# Editing a minibinder for an A1S_2505 family phage protein

A loop leucine with its backbone open to hydrogen bonding marks this site on the target, an A1S_2505 family phage non-structural protein from Pseudomonadota. Beside it runs a helix bearing several acidic side chains.

Target sequence: MKRAFWSGDKIRRLNGKEIFVFGSNPQGRHGAGAARDAMSFGAVRFNGRGLQGSSYALVTKNLKAGFKEKSTGIVYEKEGYLSVSDEQIIDNIKELYACAESMPDYRFYIPYRLECWPNGGVKKSLNGHGAIKMLDLFFKAGTIPINISFHTSLKPYWR

Starting binder, 67 residues: MDSKFEKRYKRRMKKMSPEDRKKAEEVLKKLREIAKKDPEKYEKAIRAVRAQRPVPIFERLLKFMDR

Predicted starting complex, target first:
Amino acid sequence: MKRAFWSGDKIRRLNGKEIFVFGSNPQGRHGAGAARDAMSFGAVRFNGRGLQGSSYALVTKNLKAGFKEKSTGIVYEKEGYLSVSDEQIIDNIKELYACAESMPDYRFYIPYRLECWPNGGVKKSLNGHGAIKMLDLFFKAGTIPINISFHTSLKPYWR
Amino acid sequence: MDSKFEKRYKRRMKKMSPEDRKKAEEVLKKLREIAKKDPEKYEKAIRAVRAQRPVPIFERLLKFMDR
């Protein structure tokens, strides 16, 4: 299997053994951005982590300071933008890698892409990170499984 | 094996059908074996089990742990 990249402005449809990865919160409130799109792919309200239908919830943002995630025992001290540390996001990405490796016949799509405002400024996701920063966290988490597909706009930054 | 992981996993098992619970017990037995022999493989295996919530894909997990 060769590493594939996806193209276009967003993933609108999943075919066969495909998983839409989206930035999530530990509360599982999937109301905006890629998380809202994931609801059409089977994301489960109040499930903030891991595989759900044809989607995968990657915790990158917390909605309520002090929230304790019962499934992991993690306490999220901050809320909003940049509320989940780089180290915790890296650990969550390691969990995604294990899932992808256990499902080698599936392809996992990562929604981050380079996107600019009309004035040339780079758009950021609701977690406060840009696409290049997120890609860096993916590299810091280890060898990216071959069945994980990033957007073609990130290909020039592939190490 | 990490006792907190096992406690949380058994709590998940109580919410499963009897058929799924049998398969979940097989996963738990393999995790105990791996924990004794290969800590790096064990860490990856428990991450895969955590990632597949609320309903694990047991056939893929068992195959993954047999590698």

The structures and binding effects described here, however plausible, are computed rather than measured.

At the start, the binder's third helix lies against the target helix, and binder Ala51 makes a backbone hydrogen bond with that leucine, target Leu51. The binder's fourth helix reaches the region around target Met103, and its first touches target Thr72. Each design is made from the running best and compared with it.

## Arg47Glu

Would Arg47Glu hurt how this binder sticks to the target?

Result: Yes, it's predicted to hurt badly. In the third helix, Arg47 forms a salt bridge with target Asp91 and rests against target Lys94 and Glu95. With glutamate, no reliable bound arrangement emerges, probably because a negative charge now faces acidic neighbours.

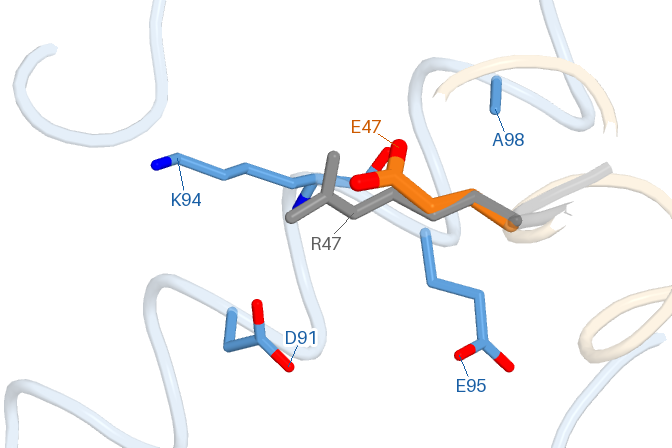
Arg47Glu overlaid on the earlier pose, with the old side chain gray, the new one orange, and target Asp91, Lys94 and Glu95 blue. In every panel, a dashed line is a polar contact in that particular model; the text counts only contacts that most of the models share.

## Gln52Asn

Might the Gln52Asn variant be expected to bind more poorly?

Result: Yes, much poorer binding is expected. Binder Gln52, in the third helix, hydrogen-bonds to target Ser102. Asparagine keeps the amide but is one carbon shorter, so it may fall short of the serine. The variant cannot be placed with confidence.

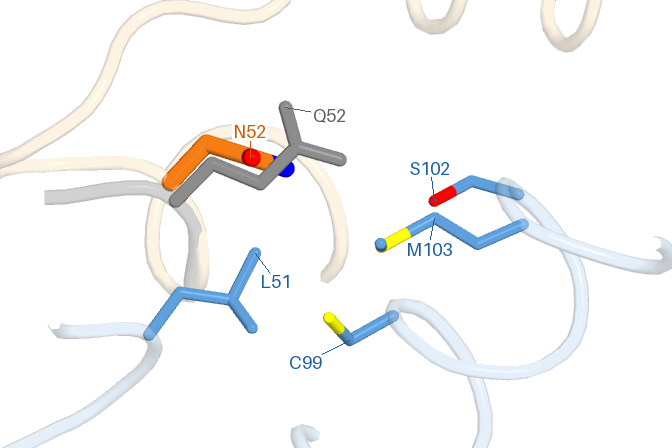
Gln52Asn beside target Leu51, Cys99, Ser102 and Met103.

## Arg47Glu + Phe64Met

Would Arg47Glu + Phe64Met likely compromise the binder's hold?

Result: Yes, likely severely. The charge reversal returns, and the fourth helix loses the ring that lies against target Glu101 and Ser102. No convincing complex results, but Arg47Glu does that alone, so methionine's effect is unknown.

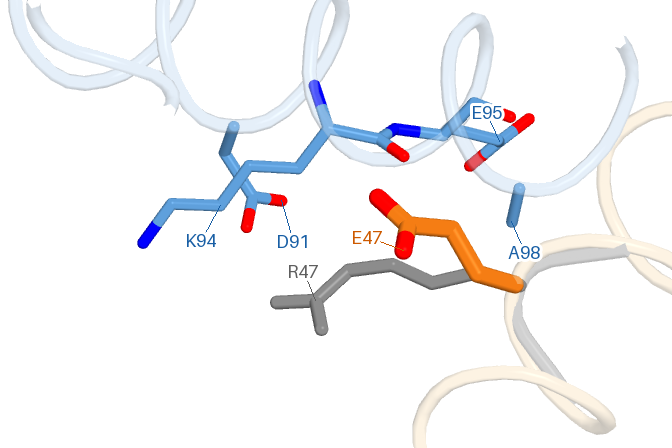
Arg47Glu overlaid on the earlier pose near target Asp91, Lys94 and Glu95.

## Lys44Ile + Phe64His

Does Lys44Ile + Phe64His raise predicted binding?

Result: It doesn't; it lowers it. Lys44, in the third helix, forms a salt bridge with target Glu101, whereas uncharged isoleucine only grazes target Ala98 and Glu101. His64 keeps the phenylalanine's contact with target Ser102 but not with Glu101. Either loss could matter, and new packing of binder Gln52 against target Leu51 does not compensate.

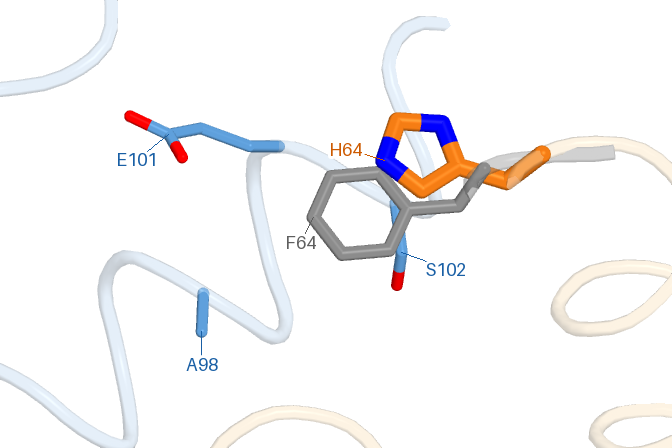
Phe64His beside target Ala98, Glu101 and Ser102.

## Lys44Gly + Phe64Met

Would Lys44Gly + Phe64Met hurt the binder's grip?

Result: Yes, a large loss is predicted, and the binder's position becomes uncertain. Glycine cannot pair with target Glu101 and tends to loosen helices, while methionine replaces a flat ring with a flexible chain. Their effects cannot be separated.

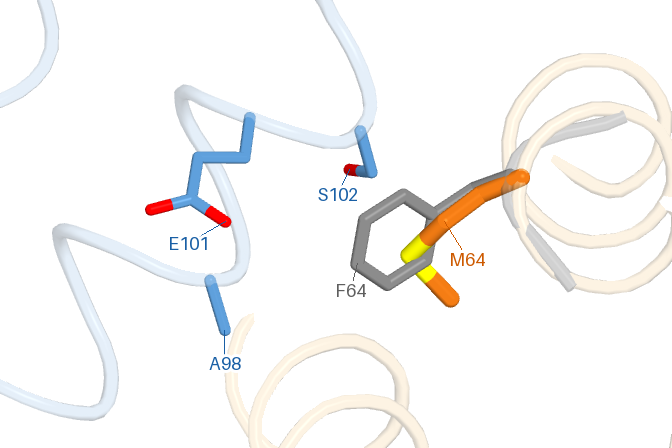
Phe64Met overlaid on the earlier pose near target Glu101 and Ser102.

## Arg8Lys + Arg50Glu

Might Arg8Lys + Arg50Glu be expected to weaken binding?

Result: Yes, far weaker binding is expected, with no dependable docking. Arg8, in the first helix, leans on target Thr72, and Arg50, in the third, brushes target Glu95. Lysine keeps the charge with less reach, while glutamate may repel that acid. Either could be responsible.

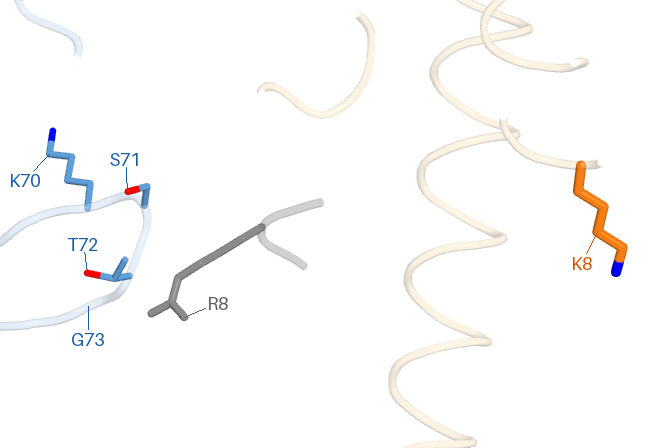
Arg8Lys overlaid on the earlier pose near target Lys70, Ser71 and Thr72.

## Ala48Thr + Gln52Ser

Would Ala48Thr + Gln52Ser likely compromise the hold on the target?

Result: Yes, probably by a wide margin, as no clear binding mode remains. Ala48, in the third helix, sits against target Ala98, where branched threonine may fit awkwardly. Binder Ser52 may be too short to reach target Ser102, which would agree with the asparagine result.

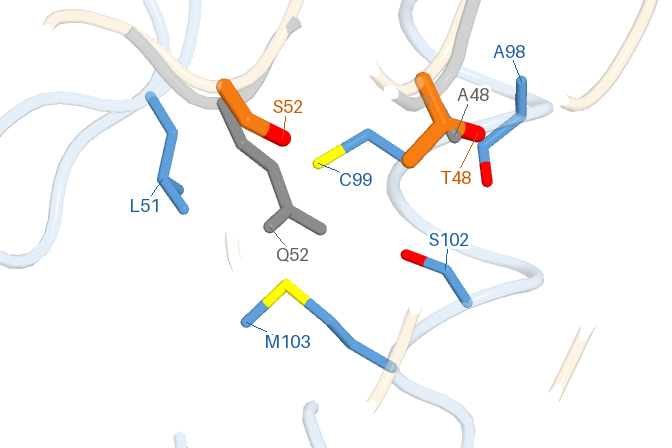
Ala48Thr + Gln52Ser beside target Ala98, Cys99 and Ser102.

## Lys10Leu

Is Lys10Leu predicted to raise binding?

Result: It is, and this design becomes the running best. Neither lysine nor leucine at this first-helix position touches the target steadily, so direct contacts don't explain the gain. Leucine favors helices and might steady the binder's own fold.

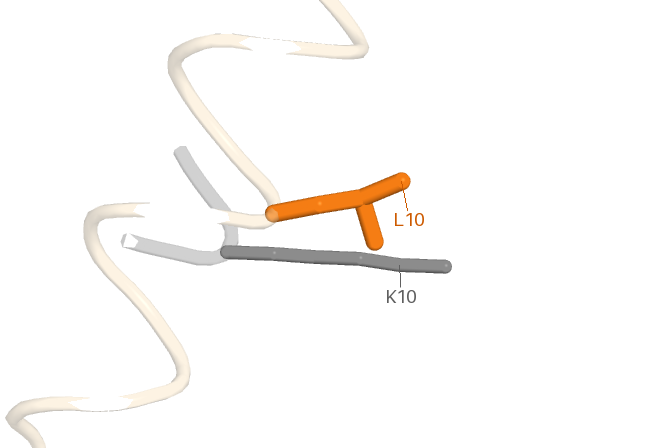
Lys10Leu, with no target residue close enough to draw.

## Ala51Thr

Would Ala51Thr hurt how the binder sticks?

Result: Yes, it's predicted to hurt greatly. Besides bonding to the backbone of target Leu51, binder Ala51 nestles against target Tyr56 and Cys99. The threonine variant finds no trustworthy placement, suggesting that a larger, branched side chain crowds this spot and parts the backbones.

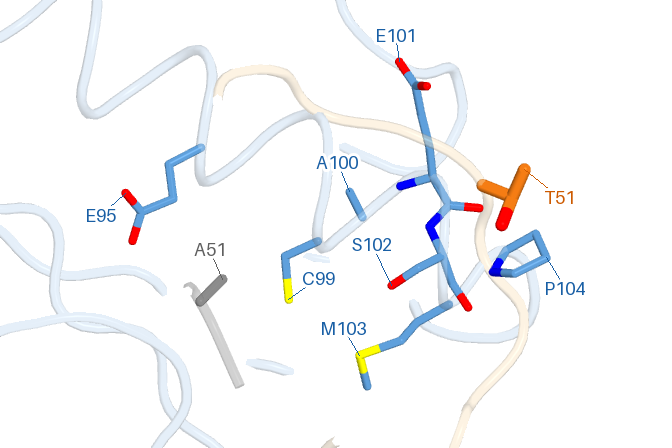
Ala51Thr overlaid on the earlier pose, with target Glu95, Cys99 and Ser102.

## Arg50Met + Arg60Lys

Might the Arg50Met + Arg60Lys variant bind more poorly?

Result: Yes, much poorer binding is expected, and the bound arrangement is unresolved. Arg60, in the fourth helix, forms a salt bridge with target Asp105 and lies against target Met103 and Tyr106. Lysine retains the charge but lacks arginine's broad, flat tip. Met50 also removes a positive charge near target Glu95, so the cause stays open.

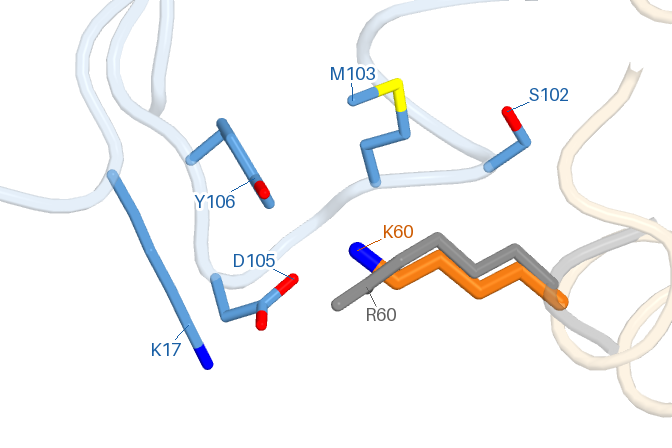
Arg60Lys overlaid on the earlier pose near target Lys17, Met103, Asp105 and Tyr106.

## Lys44His

Would Lys44His likely loosen the binder's hold?

Result: Yes, likely a great deal. Histidine touches target Ala98 and hydrogen-bonds to target Glu101, but the lysine's salt bridge is gone. Binder Arg47 also loses its bridge to target Asp91, and binder Arg53 its contact with target Ser71. A mostly neutral ring seems a poor substitute for a long cation, though why it fares worse than the earlier Ile44 design is unclear.

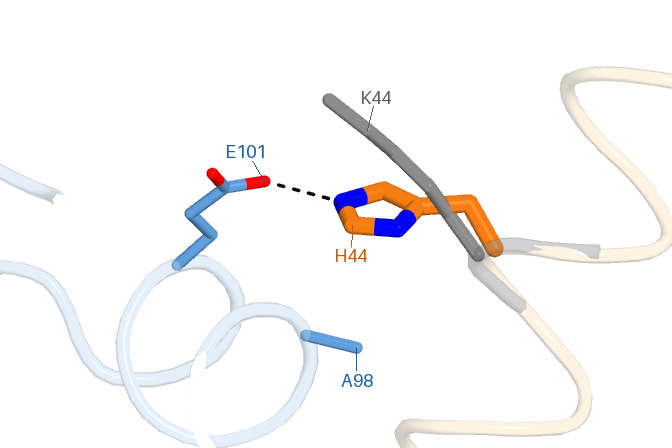
Lys44His beside target Ala98 and Glu101.

## Arg8Ala + Lys44Leu

Does Arg8Ala + Lys44Leu raise modelled binding?

Result: It doesn't; it lowers it sharply, leaving no credible complex. In the running best, Arg8 both touches target Thr72 and hydrogen-bonds to its backbone. Alanine's side chain cannot make that bond, and leucine offers no charge to target Glu101. Both losses may contribute.

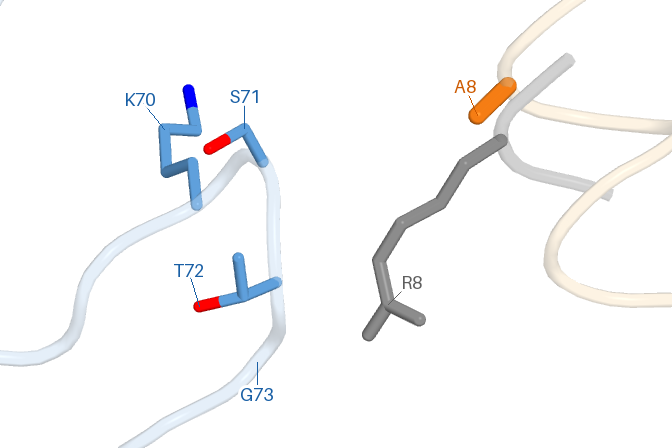
Arg8Ala beside target Lys70, Ser71 and Thr72.

## Arg8Gln + Arg53Ser

Would Arg8Gln + Arg53Ser hurt attachment to the target?

Result: Yes, it's predicted to hurt severely, and the binder has no reliable placement. Both arginines meet the same target loop: Arg8 at target Thr72, and Arg53, just beyond the binder's third helix, at target Ser71. Shorter, neutral side chains may let go of that loop.

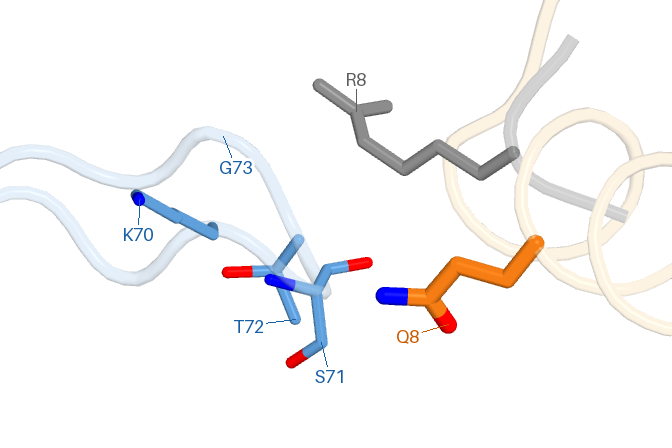
Arg8Gln overlaid on the earlier pose near target Lys70, Ser71 and Thr72.

## Arg53Gln + Pro54Asn

Might the Arg53Gln + Pro54Asn variant be expected to bind more poorly?

Result: No; it should bind better, and both loop edits join the running best. Pro54 has no lasting target contact, whereas the amide-bearing Asn54 hydrogen-bonds to target Asn47. Binder Arg50 also gains a salt bridge with target Glu95. These gains seem to outweigh Gln53 merely skimming target Ser71 and binder Arg60 leaving target Tyr106, though neither edit can be credited alone.

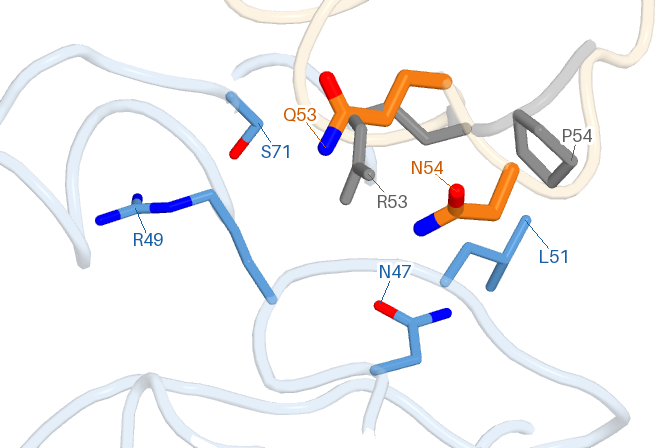
Arg53Gln + Pro54Asn beside target Asn47, Arg49, Leu51 and Ser71.

## Val55Thr + Ile57Gln

Would Val55Thr + Ile57Gln likely compromise the hold?

Result: Unlikely; the hold would probably tighten, and both loop edits are carried forward. Val55 hardly meets the target, but threonine, similar in shape and bearing a hydroxyl, rests on target Leu51 and hydrogen-bonds to its backbone. Gln57 keeps isoleucine's contact with target Met103 and also reaches that leucine. Elsewhere, binder Arg8 gains a bond to the backbone of target Lys70 and contact with target Ser71, while binder Gln52 meets target Cys99. Together, the edits appear to seat the loop more closely.

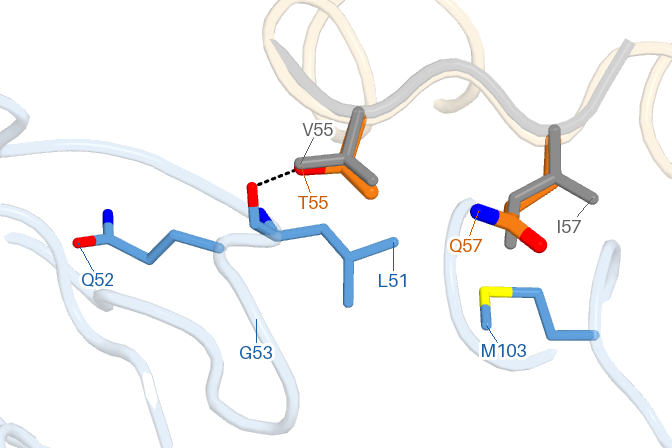
Val55Thr + Ile57Gln beside target Leu51, Gln52, Gly53 and Met103.

## Ala48Leu + Asn54Thr

Does Ala48Leu + Asn54Thr raise predicted binding?

Result: It doesn't; it lowers it. Leu48 extends past target Ala98 to Cys99 and Ser102, and Thr54 keeps the bond to target Asn47 while touching target Gln52. Binder Arg60 also bonds to the backbone of target Ser102. However, binder Arg8, Ala51 and Gln57 lose their links to target Lys70, Cys99 and Met103, respectively. Added bulk may displace neighbours that already fit.

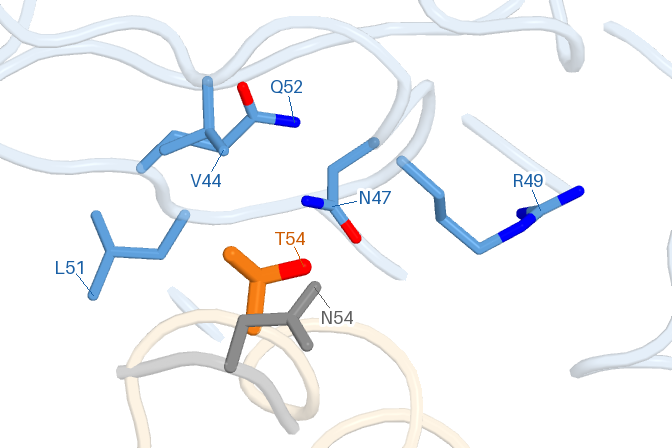
Asn54Thr beside target Asn47, Leu51 and Gln52.

## Leu61Phe

Would Leu61Phe hurt how this binder sticks?

Result: Yes, a large loss is predicted. Either residue at this fourth-helix position only grazes target Ser102, so local contacts don't explain it. Farther away, binder Thr55 and Arg67 lose their bonds to the backbones of target Leu51 and Glu101, and binder Arg60 parts from target Tyr106. The larger ring may disturb the binder's own packing.

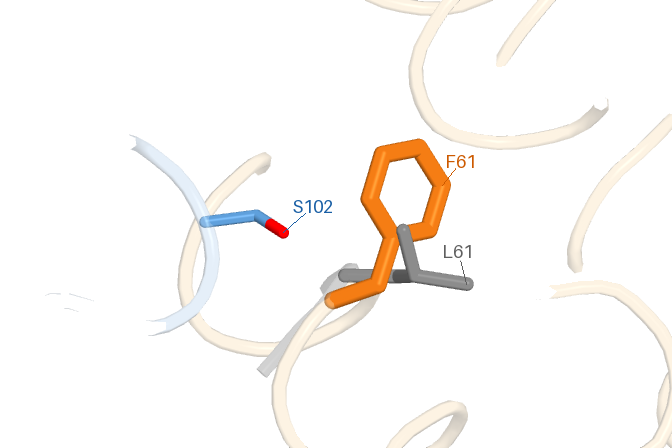
Leu61Phe beside target Ser102.

## What this target wants from a binder

The overall best design carries Lys10Leu + Arg53Gln + Pro54Asn + Val55Thr + Ile57Gln and is predicted to bind far better than the start.

Final sequence: MDSKFEKRYLRRMKKMSPEDRKKAEEVLKKLREIAKKDPEKYEKAIRAVRAQQNTPQFERLLKFMDR

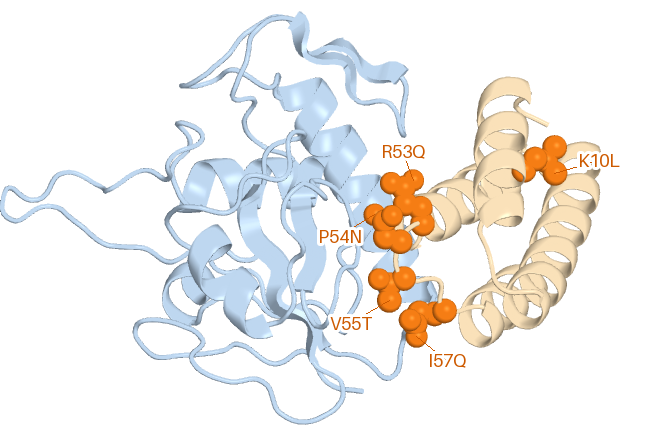
The final complex, with the target pale blue, the binder pale orange and side chains that differ from the start as orange spheres.

The predictions favor long, positive side chains opposite the target's acids: binder Lys44, Arg47, Arg50 and Arg60 pair with target Glu101, Asp91, Glu95 and Asp105, respectively. Single edits support the first two most directly. At the centre, they favor a small binder Ala51 where the backbones meet, a full-length binder Gln52 reaching target Ser102, and probably a small Ala48. Binder Arg8 and Phe64 cover the edges, though each is changed only alongside another edit.

In binder positions 53, 54, 55 and 57, the predictions favor neutral polar residues that meet target Ser71, Asn47, Leu51 and Met103. Away from the interface, they prefer leucine to lysine at binder position 10.

They disfavor reversing the binder's charge at 47, removing it at 44, shortening 52, or adding bulk at 51 or 61. New contacts appear most useful when the central ones stay in place.